Side-chain replacements in a nanobody against an AraC family regulator

The target is an AraC family transcriptional regulator from Bacillales.

Target sequence: MMAIWKLLISNGLRLEYDQNKMMQNRRVKGMLQWIHNHYEESISLDDIAKAGQLSRSECCRYFKRMLKTSPLQYVTDYRIQKSLPLLQQPNATVTDVAYQVGFNSTSYFIARFRKVMNMTPLAYKKSKLDDLH

Starting nanobody, numbered sequentially along the chain: QVQLQESGGGLVQAGGSLRLSCVASGRPIILYPVVWFRQAPGKERKFVAAILGDGTFYAESVKGRFTISRDNAKNTVHLQMNSLKPEDTAVYYCHSSDTDLDAHYWGKGTQVTVSS

This is the structural model for those sequences.
Amino acid sequence: MMAIWKLLISNGLRLEYDQNKMMQNRRVKGMLQWIHNHYEESISLDDIAKAGQLSRSECCRYFKRMLKTSPLQYVTDYRIQKSLPLLQQPNATVTDVAYQVGFNSTSYFIARFRKVMNMTPLAYKKSKLDDLH
Amino acid sequence: QVQLQESGGGLVQAGGSLRLSCVASGRPIILYPVVWFRQAPGKERKFVAAILGDGTFYAESVKGRFTISRDNAKNTVHLQMNSLKPEDTAVYYCHSSDTDLDAHYWGKGTQVTVSS
């Protein structure tokens, strides 16, 4: 059981020097960079795994171990993250933002946004107006 | 480019509570680890609590008393500290890293002092 979190926590003074984790970090970094560059498109688990030069099962294990999530859940959360500045734009609609960040369903976008942000996309947009006063 | 700012420290009597906040700027922290450390005078910096994804983690000395949480809308991580003891006295630091753990970011710290 070699969760990166436990190594980070138990060896705080050694955070910058962990040669074994640099190799694992390169594969995760490759998969994450690929996701960050393609999140607006249709994404399969195979696409992500190929970017890390891993099988599907290895890809899922790496994401769970290192990021505490699944690869496709990571994509969903990243799309939610990318939607935040778009929702602040004055001409933005929830539907247009959902499709722009790669969702193919506005209702699914709203459901996932609520789970991640604990508020609707419209409520988030309104809260940012309150922060600007 | 990523900056972390702690707040919420202060002087409190034993048995009291404080709520620390770590506000991030430069990028949303929704996908990144956030860790609280503390450093008592003359001691090494020690792990307190961490949050990443769906996971939360606690040092044994604070389990049941401290709760870490994340407010993604405000780009903020909180540490609710209850039942405070004099041994909790320390400077509390917020830490984050990118997802490949190559870059590390630290706040300047916030002082917590628990008097008996």

All structures and outcomes here are computed predictions, untested by experiment.

Problem. How does L52V + D102T change the starting nanobody?

Solution. The mutant is predicted to bind worse. In the parent sequence, Leu52 in CDR2 rests against the target's Leu67 and Lys68, and Asp102 in CDR3 forms a salt bridge with its Lys29. Shortening one and neutralizing the other could cost both interactions, but the mutant's placement is too uncertain to tell. Neither replacement is kept.

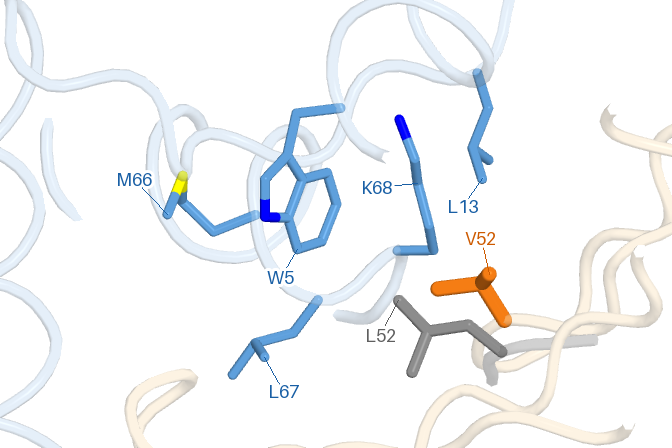
L52V near target Leu67 and Lys68, with the old side chain gray, the new one orange and target residues blue. Dashes in these pictures mark polar contacts in a single prediction; the discussion ignores those that don't recur across predictions.

Problem. What does P28Q + T99V do?

Solution. Predicted affinity increases, and this becomes the parent sequence. The binder shifts. In CDR1, Gln28 keeps proline's contact with target Gln81 and also reaches Leu84. In CDR3, Val99 lies against target Leu67, whereas threonine met Leu32. Longer reach and a lost hydroxyl may both suit these nonpolar partners, but their contributions cannot be separated.

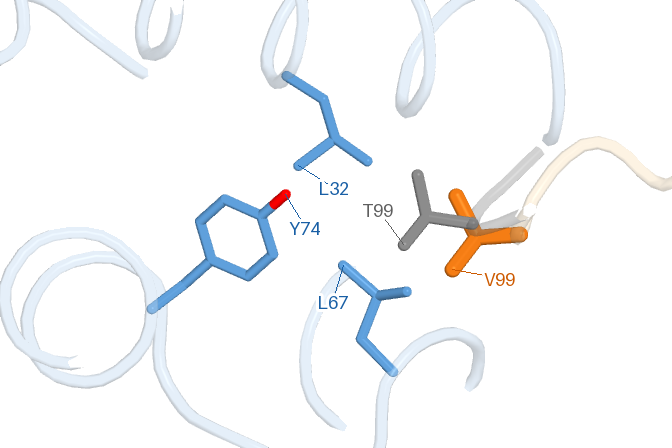
T99V with target Leu32, Leu67 and Tyr74.

Problem. How does I30T + V99T + L101M fare?

Solution. The modelled interface deteriorates sharply, and no reliable placement emerges. The parent sequence, which stays, sets Ile30 against target Val116 and Val99 against target Leu67, while its Leu101 has no consistent partner. The threonines plausibly bring unwelcome hydroxyls to nonpolar contacts, though methionine could also contribute.

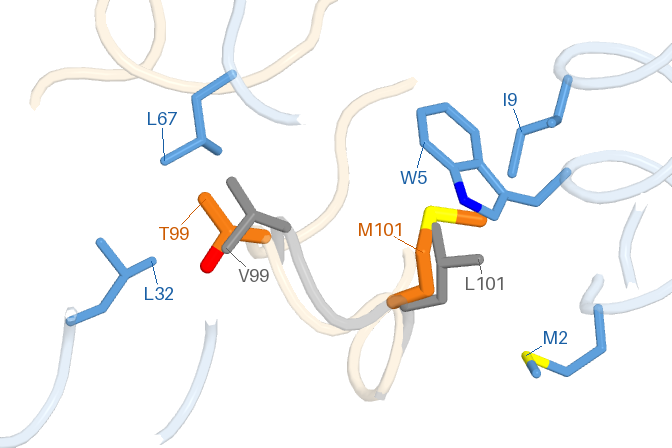
V99T and L101M overlaid on the earlier pose, with target Trp5, Leu32 and Leu67.

Problem. What follows from L31G + L101P?

Solution. The pair is predicted to destabilize the complex greatly and is discarded. Leu31 in CDR1 normally lies against the target's Tyr74, Asp77 and Tyr78, and glycine has no side chain to fill that space. Leu101 has no stable contact to lose, but proline might distort CDR3. Without a dependable pose, both explanations are tentative.

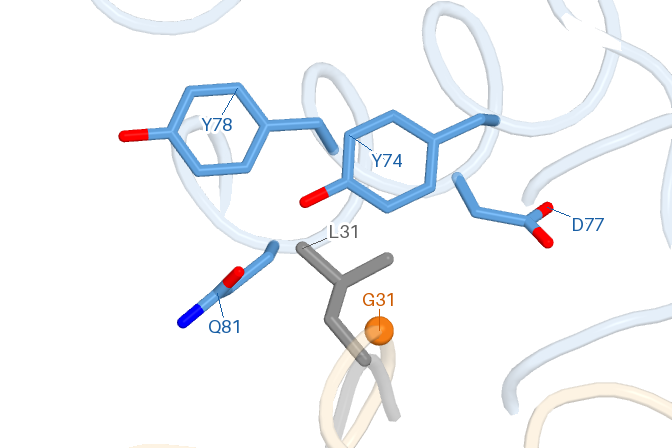
L31G with target Tyr74, Asp77, Tyr78 and Gln81.

Problem. What is the effect of D100L in CDR3?

Solution. This mutant is predicted to bind much better and becomes the parent sequence. Asp100 formed a salt bridge with target Lys29. Leucine gives that up but still touches Lys29 and adds target Leu32 and His36. The binder repositions, bringing its Val99 and His104 against target Met23. Nonpolar packing here, probably including lysine's hydrocarbon stem, appears to be worth more than charge pairing.

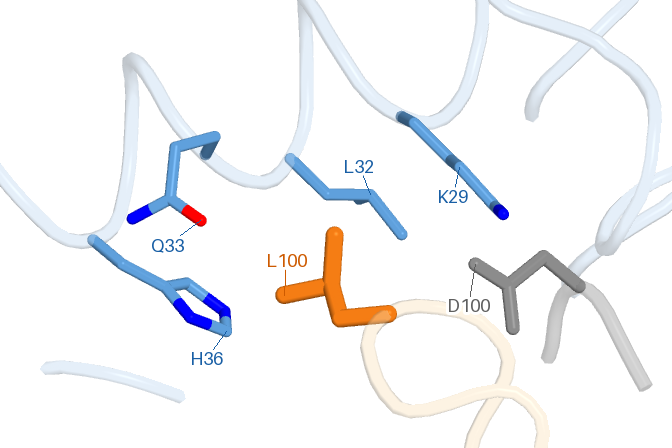
D100L with target Lys29, Leu32, Gln33 and His36, the old binder overlaid on the new pose.

Problem. How does Q28L + Y32I + S97Y compare with its parent sequence?

Solution. It is predicted to strengthen binding, and all three replacements carry forward. Leu28 retains target Gln81 and Leu84, adds Ile80 and Met117, and hydrogen-bonds to Gln81 through its own backbone. The binder's Ile32 and Tyr97 have no lasting contacts, and their predecessors only grazed the target.

As the pose adjusts, binder Arg27 gains a hydrogen bond to target Gln81, and binder Leu31 also meets that residue. Binder Ile30 trades target Gln81 and Val116 for Asp77, and framework Asn72 loses its hydrogen bond to the Val116 backbone. Leucine's fit in a nonpolar patch is a likely explanation, but it is not tested alone.

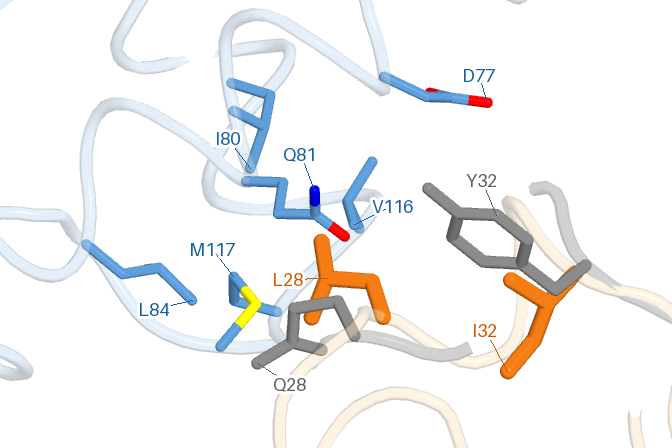
Q28L and Y32I with target Ile80, Gln81, Leu84 and Met117, the old binder overlaid on the new pose.

Problem. What happens with G53D + D54G in CDR2?

Solution. Predicted affinity decreases steeply, so the parent sequence stands. Asp54 made a salt bridge with target Lys64 and a backbone-to-backbone hydrogen bond with Lys68, which Gly54 merely brushes. Asp53 contacts target Lys68 more fully than glycine did and hydrogen-bonds to Thr69, but the shifted binder loses its Arg27 bond to Gln81 and its Leu52 contact with Leu67. The acid's exact location seems to matter.

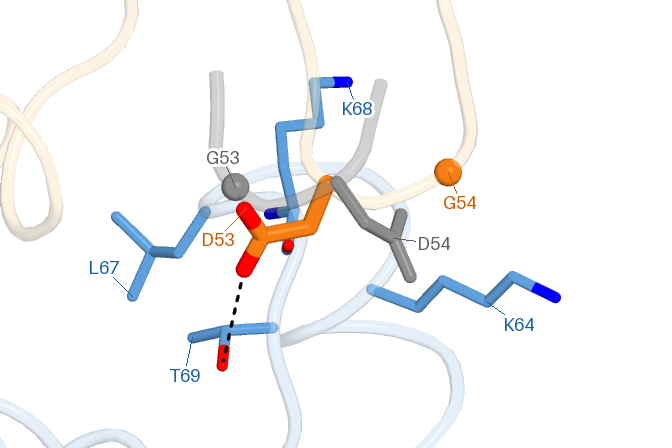
G53D and D54G with target Lys64, Leu67, Lys68 and Thr69.

Problem. What does Y97F do in CDR3?

Solution. Predicted binding is essentially unchanged, and Tyr97 stays. Phenylalanine meets target Trp5, where tyrosine had no regular partner, and binder Asp102 forms a salt bridge with target Lys29. These additions bring no clear benefit, and the hydroxyl seems dispensable.

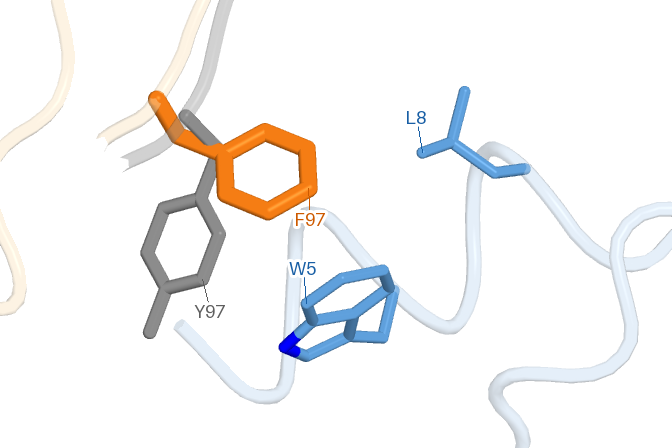
Y97F with target Trp5 and Leu8.

Problem. How does I30Y + G55P affect the complex?

Solution. The mutant is predicted to bind far worse and is dropped. Tyr30 keeps target Asp77 and adds Val116, restoring the binder's Asn72 hydrogen bond, while Pro55 loses glycine's faint contact with target Lys68. Binder Arg27, Leu28 and Leu52 part from target Gln81, Ile80 and Leu67, respectively. The ring may crowd CDR1, or proline may strain CDR2.

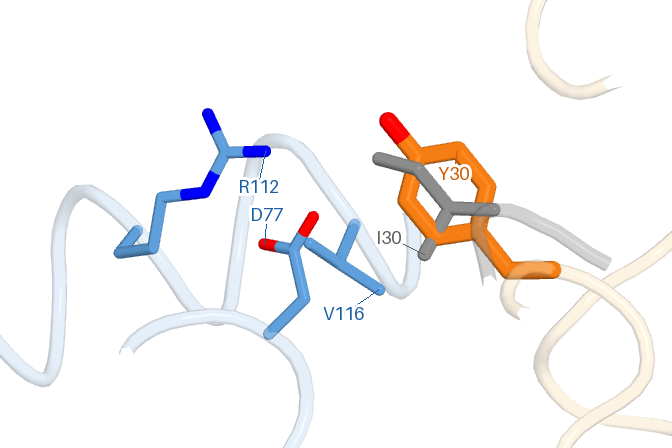
I30Y with target Asp77, Arg112 and Val116.

Problem. What is the result of L52F?

Solution. It is predicted to weaken binding, so leucine remains. Phenylalanine touches the same target residues, Leu67 and Lys68, but Lys68 loses its backbone hydrogen bond with binder Asp54 and its contact with binder Phe57. The larger ring probably displaces its CDR2 neighbours.

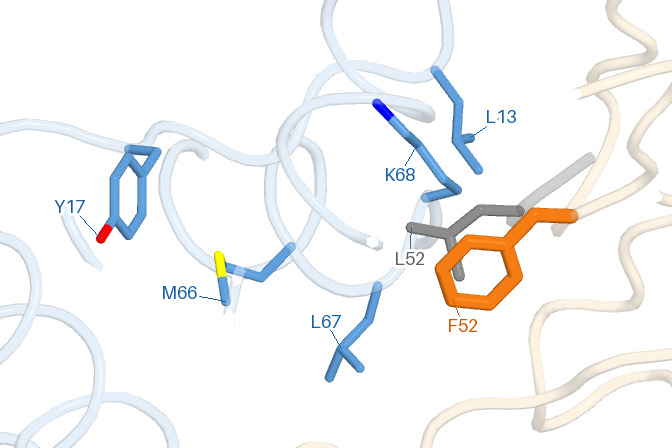
L52F with target Leu13, Tyr17, Leu67 and Lys68.

Problem. And L52F + Y97S together?

Solution. The modelled interface deteriorates relative to the parent sequence, which is retained. Phe52 again meets target Leu67 and Lys68, and Ser97, like tyrosine, has no settled partner. The binder moves, gaining the Asp102 salt bridge to target Lys29 but separating Leu28 from target Ile80. Since L52F alone is unfavorable, it may account for this result too.

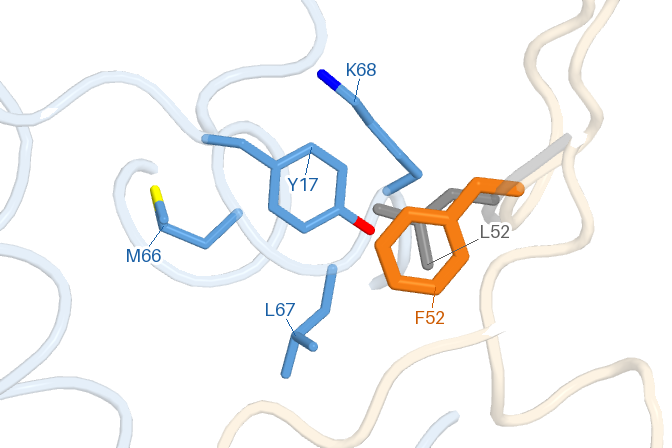
L52F with target Tyr17, Met66, Leu67 and Lys68.

Problem. How does R27I + L52I fare?

Solution. Predicted affinity decreases substantially, and the mutant is set aside. Ile27 cannot make arginine's hydrogen bond and only skims target Gln81. Ile52 preserves contact with target Leu67 and Lys68, but binder Asp54 loses its salt bridge to Lys64, perhaps because isoleucine branches closer to the backbone. A new contact between binder His104 and target Met1 apparently cannot offset the polar losses.

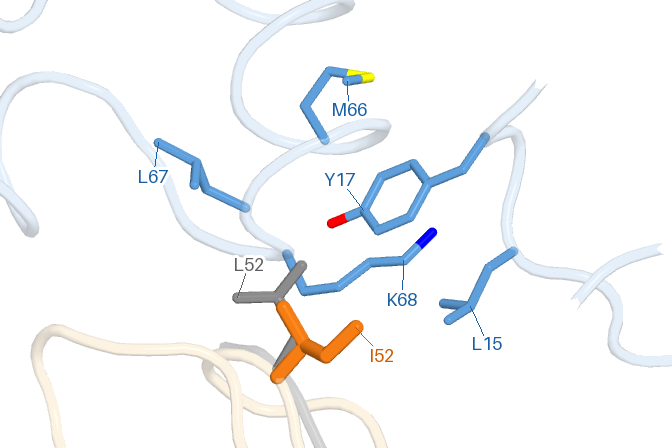
L52I with target Tyr17, Met66, Leu67 and Lys68.

Problem. What comes of R27T + I30F in CDR1?

Solution. These replacements are predicted to destabilize the complex severely, and neither is adopted. Thr27 no longer holds target Gln81. Phe30 adds Gln81 and Val116 to its Asp77 contact, and the binder's Asn72 bond returns. However, the pose shifts, and binder Leu28 loses target Ile80, Met117 and its backbone bond to Gln81. The ring's extra contacts may come at Leu28's expense, although removing arginine could also unseat the loop.

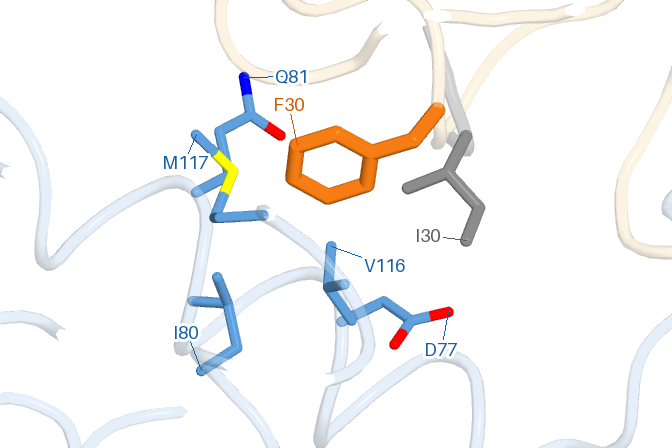
I30F with target Asp77, Ile80, Gln81, Val116 and Met117.

Problem. What does F57L change in CDR2?

Solution. Predicted affinity stays about level, so Phe57 is kept. Leucine exchanges target Lys68 for Met1 and Trp5. In the altered pose, binder Pro33, Phe37 and Arg45 meet target Leu8, Gly12 and Leu13, respectively. An aromatic ring therefore seems optional here.

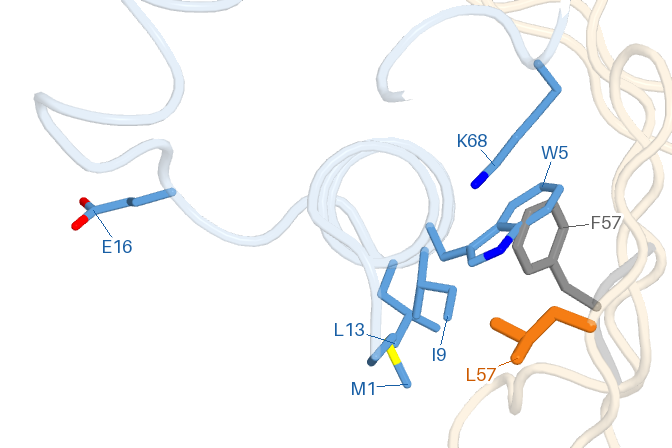
F57L with target Met1, Trp5 and Lys68.

Problem. What is the effect of L28P + Y97S?

Solution. The mutant is predicted to bind worse, leaving the parent sequence in place. Pro28 touches target Gln81 and Leu84 but loses Ile80, Met117 and the backbone hydrogen bond, for which proline has no amide hydrogen to donate. The binder slides, returning Ile30 and Asn72 to target Val116 and breaking the Arg27 bond to Gln81. Neither residue at binder position 97 engages the target consistently, so proline is the likelier cause.

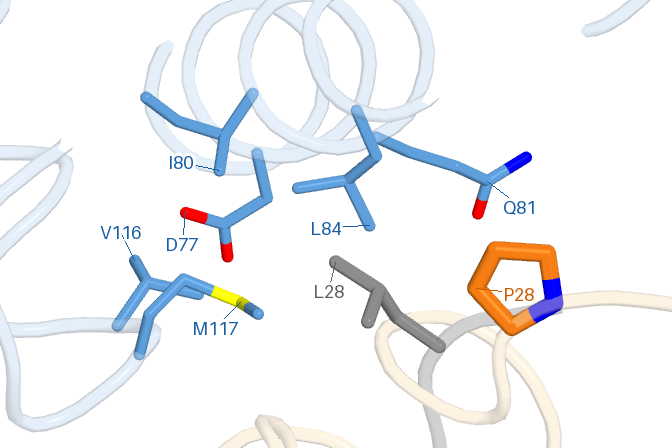
L28P with target Ile80, Gln81, Leu84 and Met117.

The best design overall carries P28L + Y32I + S97Y + T99V + D100L. It has a confidently modelled interface and is predicted to bind much better than the starting nanobody.

Final sequence: QVQLQESGGGLVQAGGSLRLSCVASGRLIILIPVVWFRQAPGKERKFVAAILGDGTFYAESVKGRFTISRDNAKNTVHLQMNSLKPEDTAVYYCHSYDVLLDAHYWGKGTQVTVSS

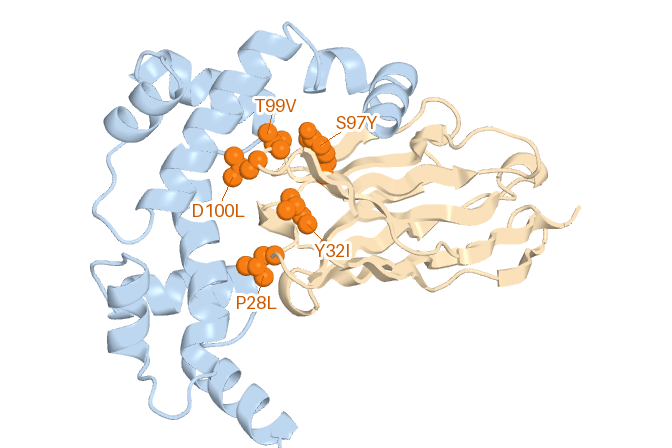
The final complex, with the target pale blue, the binder pale orange and side chains that differ from the start as orange spheres.

The predictions favor aliphatic side chains on this target's helices. The clearest case is leucine rather than aspartate at binder position 100, against target Lys29, Leu32, Gln33 and His36, with Val99 alongside on Lys29. In CDR1 they favor Leu28 on target Ile80, Gln81, Leu84 and Met117, Ile30 on Asp77, and Leu31 on Tyr74, Asp77, Tyr78 and Gln81, though this evidence comes from combined replacements. Binder Leu52 suits target Leu67 and Lys68, and framework Phe47 rests on target Leu8.

The polar groups to preserve appear to be binder Arg27, hydrogen-bonded to target Gln81, and binder Asp54, paired with target Lys64 and the Lys68 backbone. Binder positions 57 and 97 tolerate the conservative replacements tried.

The predictions argue against phenylalanine at binder position 52 and, less directly, against valine or isoleucine there, threonine or aromatic rings at 30, proline at 28, glycine at 31, and moving the acid from 54 to 53. Extra contacts, such as those with target Val116, do not improve predicted binding in mutants that also disturb the hold on Gln81.